Student: The target is a C2 domain-containing protein from Lamiales: MECRVFEITLISANNLEKIRRICKMKVYATVSIGGGPPENEKRTPTDRNGESNPAWNFTVKYSINESMVQHLNTMLVVKLFCRRLLRCDTYIGEVHTSLKELFDYAESSGGSAILSLPVQKGSVNSQGGMRFSYRFGEKVTIDKLLLAESAVGGWPVNQC
The starting minibinder is: GIKKFDEEVVLDYIDLFAAIAKQESVSDRDRRIARSLRRQALAVRRRGGEGDDDFGDYLLRQLDEIFARNPSLYRAIEEDD

Predicted complex (target, then binder):
Amino acid sequence: MECRVFEITLISANNLEKIRRICKMKVYATVSIGGGPPENEKRTPTDRNGESNPAWNFTVKYSINESMVQHLNTMLVVKLFCRRLLRCDTYIGEVHTSLKELFDYAESSGGSAILSLPVQKGSVNSQGGMRFSYRFGEKVTIDKLLLAESAVGGWPVNQC
Amino acid sequence: GIKKFDEEVVLDYIDLFAAIAKQESVSDRDRRIARSLRRQALAVRRRGGEGDDDFGDYLLRQLDEIFARNPSLYRAIEEDD
Repeated sequence: MECRVFEITLISANNLEKIRRICKMKVYATVSIGGGPPENEKRTPTDRNGESNPAWNFTVKYSINESMVQHLNTMLVVKLFCRRLLRCDTYIGEVHTSLKELFDYAESSGGSAILSLPVQKGSVNSQGGMRFSYRFGEKVTIDKLLLAESAVGGWPVNQC
Repeated sequence: GIKKFDEEVVLDYIDLFAAIAKQESVSDRDRRIARSLRRQALAVRRRGGEGDDDFGDYLLRQLDEIFARNPSLYRAIEEDD
């Protein structure tokens, strides 16, 4: 089975919808690939100061199989939340795109790129955007037994 | 005993008590209590998160009492548009 590293850096978001009237918005992001189990979702630290313009510069690495990039329409999803102390965290919105679109976009740049996507809430655009950078590593052949079910949903390289 | 508290939670309490102390609807008594609780949370943070093992329960009880004495406060602080 052919696999490659997918590395993504969640850089920042800007001009997010202001949800809190009195308290500061304290914003974090989560990233997932392929809609896998919740334990495969990774969370940035919370930006306590940026309010509507948080910045994290937070990097996650995944080992993904080549079919997730080329054939399976596997989606990258980044969700944005406002941290709350006295109630459940508030969903702000999300960005999503396919690994194939990211791969094709980065081909002319040697497999890496930086991208801004509009934040969406439901099926419509919300205000604001999110900026991230990413790269795809080279293909390597890996023993399928070591990556069986985990490779379908993708999993962080630093997870274990 | 002594317990180590999550830094993010301690910072959240510091911010919450600061917000309470700024609300015009809060009595002078409860404003002073909120400021005292904020100072106690700041002290825990300065000690690297170490406080008495019942400090969390103490904060929650004090907070519940403040909300009970100030019926609109929770909504003013926590509810959004």
All structures and binding effects here are computed, not measured.

What does the mutation E78V do?

Tutor: It is expected to give a stronger binder. In helix 4, E78 forms salt bridges with the target's R20 and R84 and lies against its L86. Valine gives up the bridges, keeps the L86 contact and makes a backbone hydrogen bond to target R87. A compact nonpolar group may suit the spot beside that leucine better than a charge. This candidate becomes the current lead.

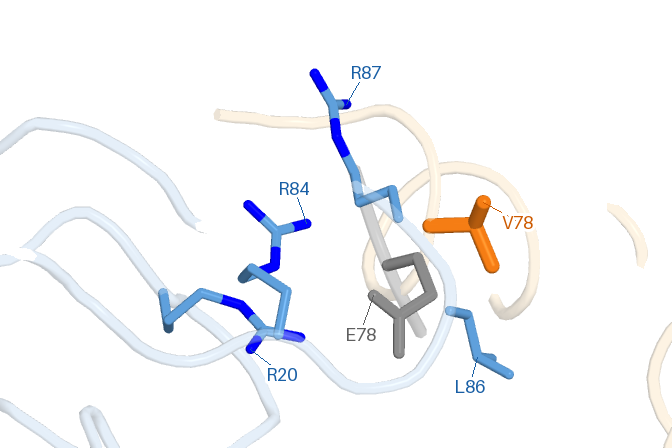
E78V near target R20, R84, L86 and R87, with the old side chain gray, the new one orange and target residues blue. Dashes in these pictures mark polar contacts in a single prediction; the text goes by what most predictions agree on, which may be fewer bonds.

Student: What about F67V together with V78M?

Tutor: A much weaker binder is expected. M78 still reaches the target's L86, but shrinking F67 in helix 3 removes its contact with that leucine, and the binder's L63 loses hold of it too. Poorer cover of L86 is a plausible cause, though the mutations cannot be judged separately.

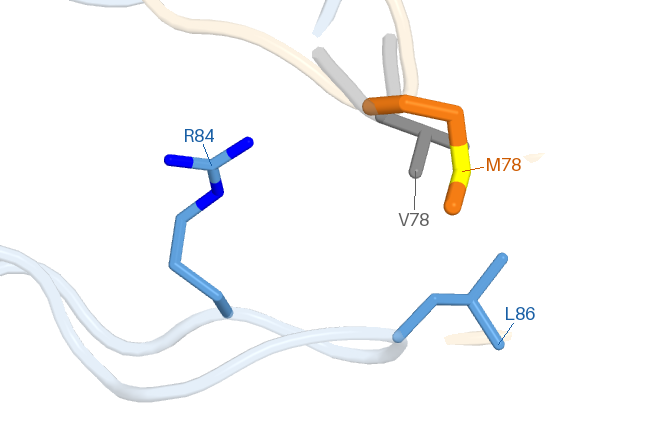
V78M with target R84 and L86.

Student: And L63Q with E79D?

Tutor: This pair is also expected to bind far more weakly than the current lead. Q63 in helix 3 still touches target L86, while the binder's F67 comes away from it. D79 in helix 4 trades a backbone hydrogen bond to target R87 for a salt bridge. A polar amide may be a poor neighbor for leucine, but either mutation could be responsible.

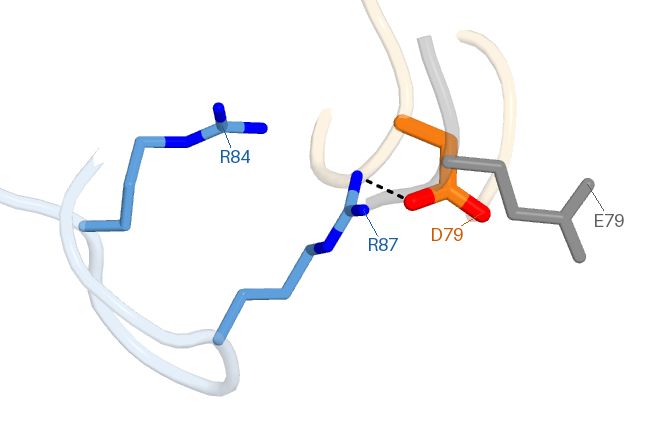
E79D beside target R84 and R87.

Student: How do V9T and L11R fare in helix 1?

Tutor: Together they are expected to make a stronger binder. V9 only grazes the target's R83 and L85, whereas threonine, similar in size but carrying a hydroxyl, hydrogen-bonds to R83. R11 keeps leucine's packing and backbone hydrogen bond with target R48, despite bringing like charges close. The new hydrogen bond may help, but neither mutation is tested alone. Both join E78V in the current lead.

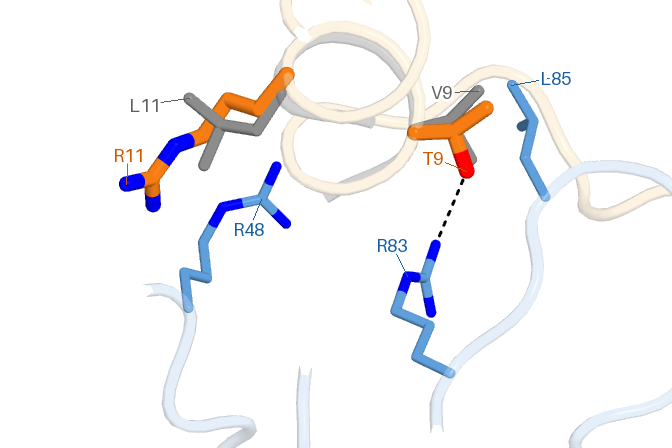
L11R and V9T with target R48, R83 and L85.

Student: What happens with L63A?

Tutor: The expectation is a weaker binder. Alanine is too short to reach the target's L86 as L63 does, and the binder's F67 loses that contact as well. This suggests that helix 3 needs nonpolar bulk here to enclose L86.

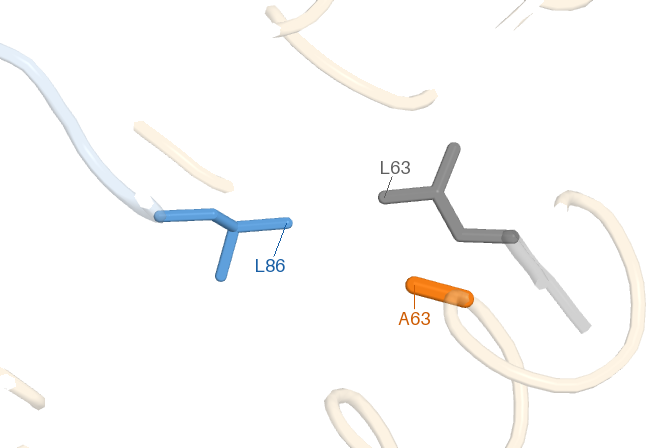
L63A and target L86.

Student: Suppose we make Q23R and D81R, both in loops.

Tutor: That candidate is expected to be much weaker. Q23 rests against the target's I22, which R23 only brushes. D81 forms salt bridges with target R20 and R84, while R81 instead pairs with target E17 and touches I19. Reversing the charge beside these arginines looks costly, although Q23R may share the blame.

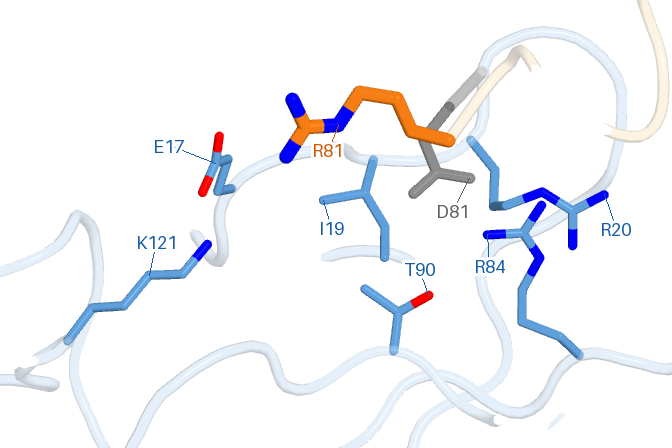
D81R among target E17, I19, R20 and R84.

Student: What does E79I do by itself?

Tutor: It is expected to weaken binding greatly. Isoleucine keeps the backbone hydrogen bond to target R87, adds one to R84 and lies against R87. Elsewhere, however, the binder's K3 loses its hold on target R83, R84 and D89. That loss, or the removal of negative charge near the arginines, may outweigh the local gains.

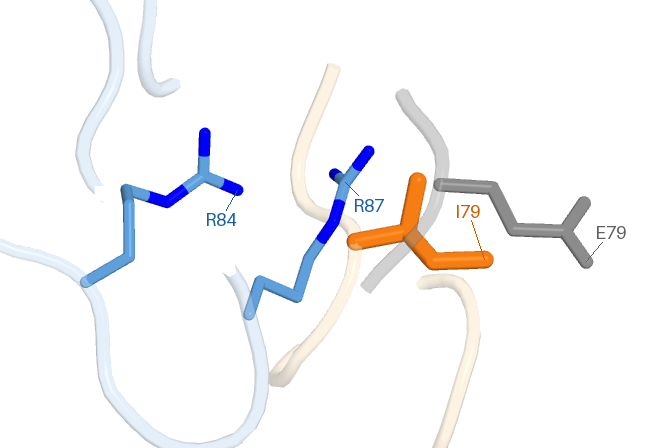
E79I with target R84 and R87.

Student: How about R11Q plus I77L?

Tutor: They are expected to yield a weaker binder. Q11 keeps the contacts with target R48 and removes the like-charge pairing. In helix 4, I77 touches the target's I22 and C23 and makes backbone hydrogen bonds to R20 and R84, but L77 retains only I22. Those losses may matter, though the pair leaves the cause open.

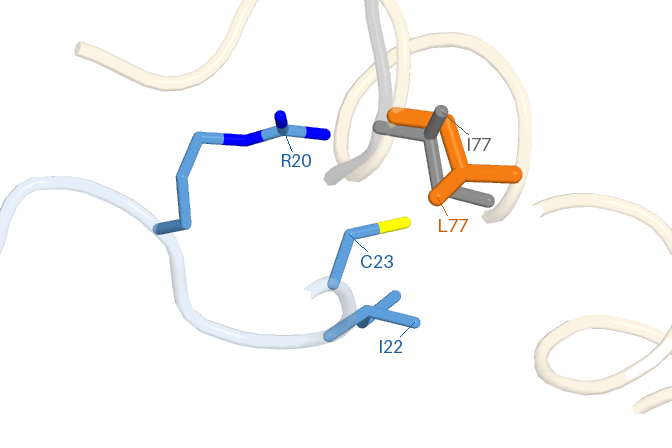
I77L near target R20, I22 and C23.

Student: And if I77L comes with A19E instead?

Tutor: Expected binding is about the same as for the current lead, which stays in place. In helix 1, E19 settles against target I22, which alanine hardly reaches. L77 again touches I22 and loses C23, but here keeps the bond to R20. So leucine can be tolerated in this pairing, perhaps because E19 compensates.

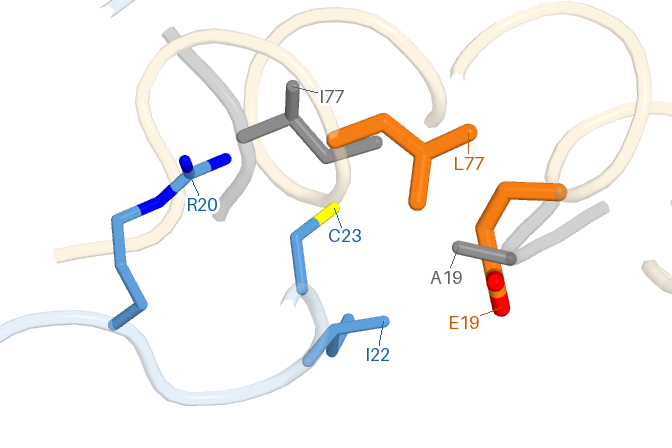
I77L and A19E with target R20, I22 and C23.

Student: What comes of D6Y and E79Y?

Tutor: A far weaker binder is expected, and the prediction finds no reliable way to place it on the target. In the current lead, the loop residue D6 makes no lasting contact, and E79 has a backbone hydrogen bond to target R87. Losing these acids may reduce attraction to an arginine-rich site, but there are no trustworthy new contacts to examine.

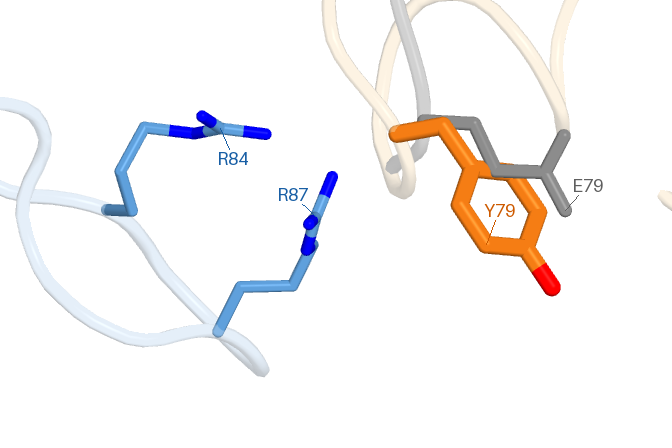
E79Y with target R84 and R87.

Student: What about G1Q at the N-terminus?

Tutor: Binding is expected to be essentially unchanged. Glycine skims the target's L85, R87 and C88, and glutamine skims those and L86. Neither engages firmly, so the current lead keeps G1.

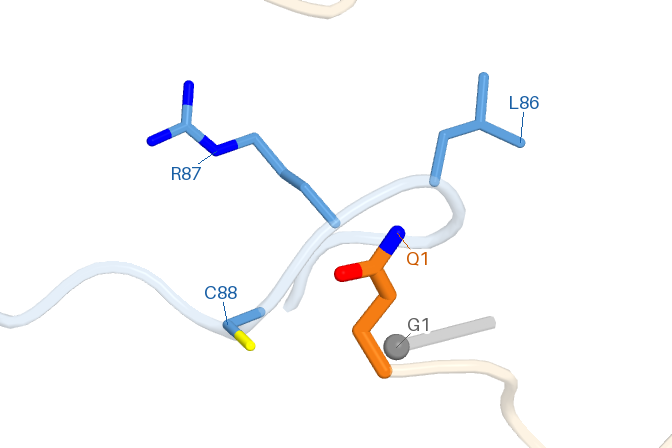
G1Q near target L86, R87 and C88.

Student: How does V78A compare?

Tutor: It is expected to be a much weaker binder. Alanine preserves the backbone hydrogen bond to target R87 but loses valine's contact with L86. Alongside E78V, this suggests that the position needs a nonpolar side chain large enough to reach that leucine.

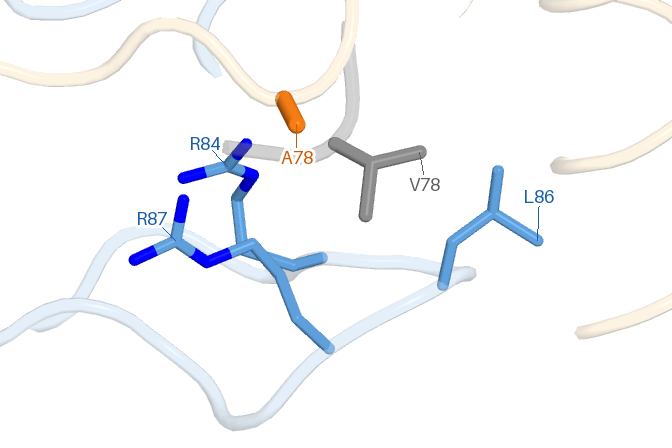
V78A with target R84, L86 and R87.

Student: What if we reverse a charge with K3E?

Tutor: Weaker binding is expected. From the N-terminal loop, K3 lies along the target's R83, hydrogen-bonds to the backbone of R84 and forms a salt bridge with D89. Glutamate keeps none of this. Although the site is mostly basic, this position seems to need a positive partner for D89.

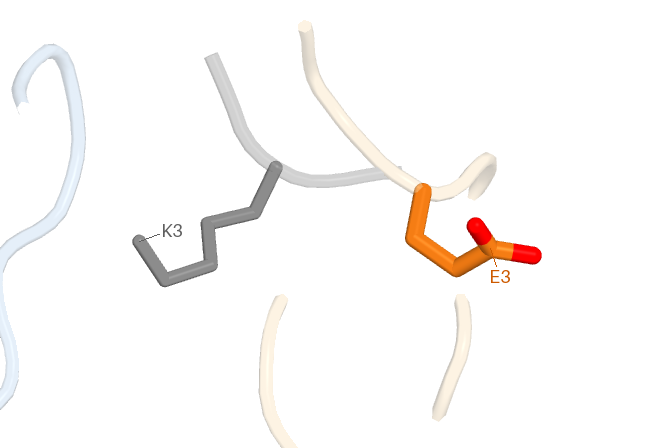
K3E with the old binder laid onto the new pose, where no target residue is close enough to be drawn.

Student: And the opposite reversal, D6K?

Tutor: That is expected to produce a far weaker binder. Neither residue holds a stable contact with the target, but the binder's T9 loses its hydrogen bond to target R83. The contacts explain little of so large a drop. D6 may help through longer-range attraction or by shaping the loop.

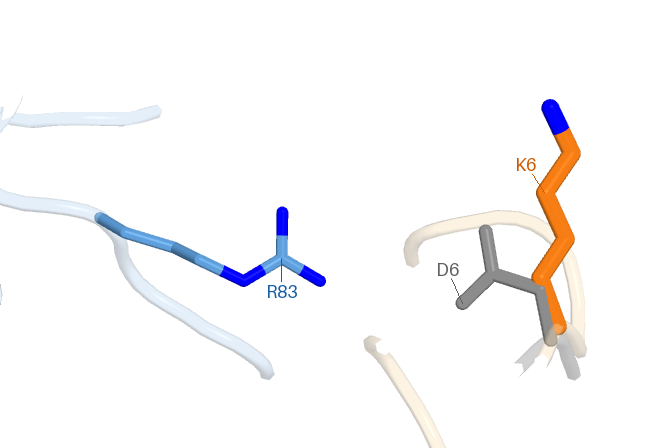
D6K and target R83.

Student: What does E8V do in helix 1?

Tutor: The candidate is expected to be much weaker, with no dependable binding pose. E8 hydrogen-bonds to the target's T46 and lies against R83, forming a salt bridge with it. Valine's side chain can make neither polar interaction, so the glutamate probably helps anchor this helix.

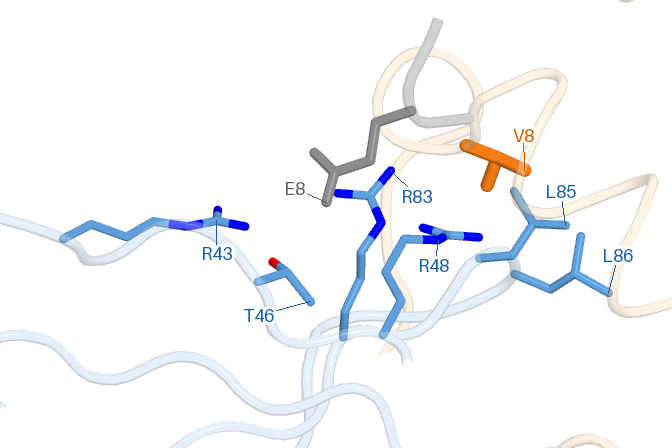
E8V laid onto the earlier design's pose, near target R43, T46, R48 and R83.

Student: How about K3D with E79Q?

Tutor: Their expected effect is a much weaker binder. D3, like E3, loses the lysine's contacts with target R83, R84 and D89. Q79 keeps the backbone hydrogen bond to target R87 but drops the negative charge. Both positions suffer when mutated alone to other residues, so both may contribute here.

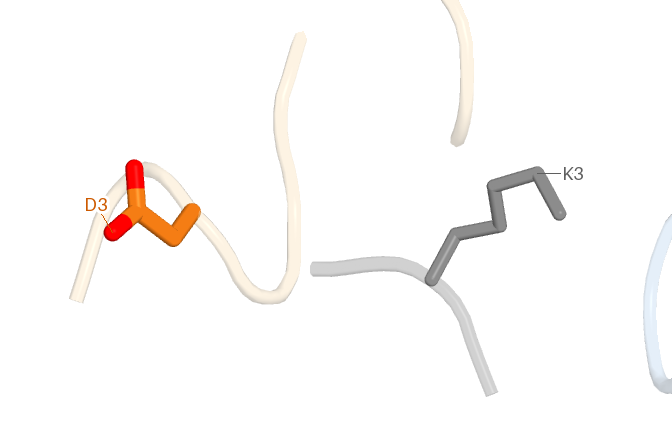
K3D with the old binder laid onto the new pose, with no target residue near enough to draw.

Student: What happens with E8M and Y13L?

Tutor: Binding is expected to be far weaker, and the pose is too uncertain to read. Methionine lacks the carboxylate that E8 offers target T46 and R83, while leucine replaces the helix 1 ring that rests on target L85. The result agrees with E8V but does not isolate Y13L.

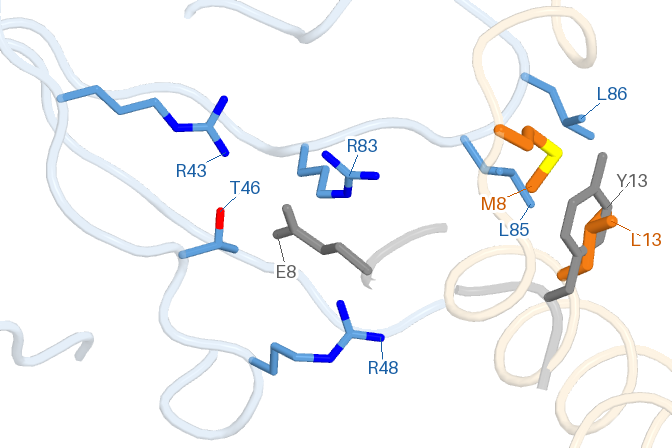
E8M and Y13L laid onto the earlier design's pose, near target T46, R48, R83 and L85.

Student: And Y13Q alone?

Tutor: This too is expected to be a much weaker binder. Glutamine still touches the target's L85, so the contacts alone do not explain the drop. Tyrosine's broad ring may cover the leucine better than a flexible polar side chain can.

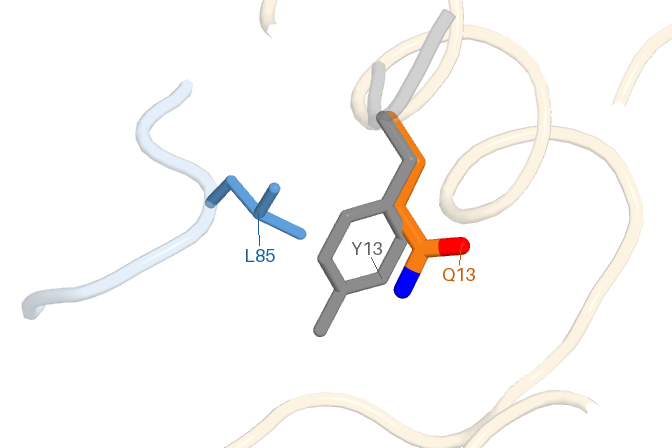
Y13Q against target L85.

Student: Which design is best overall?

Tutor: The current lead, carrying V9T, L11R and E78V. It is expected to be a much stronger binder than the starting design, and its interface is predicted with confidence: GIKKFDEETVRDYIDLFAAIAKQESVSDRDRRIARSLRRQALAVRRRGGEGDDDFGDYLLRQLDEIFARNPSLYRAIVEDD

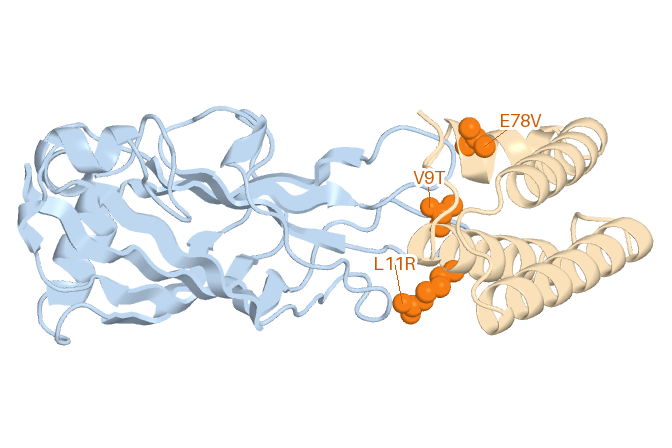
The final complex, with the target pale blue, the binder pale orange and the side chains that differ from the start as orange spheres.

Student: So what does this target want from a binder?

Tutor: The predictions favor nonpolar cover for the leucines in its loops and complementary charges around them. The binder's L63, F67 and V78 enclose target L86, and its aromatic Y13 covers L85. Binder I77 meets target I22 and C23, though leucine can be tolerated there alongside A19E.

On the polar side, binder E8 pairs with target R83, to which T9 also hydrogen-bonds. Binder D12 and D15 pair with target K26 and R48, although neither is tested by mutation, and binder D81 pairs with target R20 and R84. The predictions also favor keeping the binder's D6 and E79, and its positive K3 opposite target D89.

They argue against shrinking the side chains around target L86, making binder position 13 a glutamine or position 3 an acid, and replacing the binder's acids at 6, 8, 79 or 81 with nonpolar or positive residues. Position 78 is the instructive exception: beside the target's leucine, valine is predicted to serve better than a glutamate that makes salt bridges.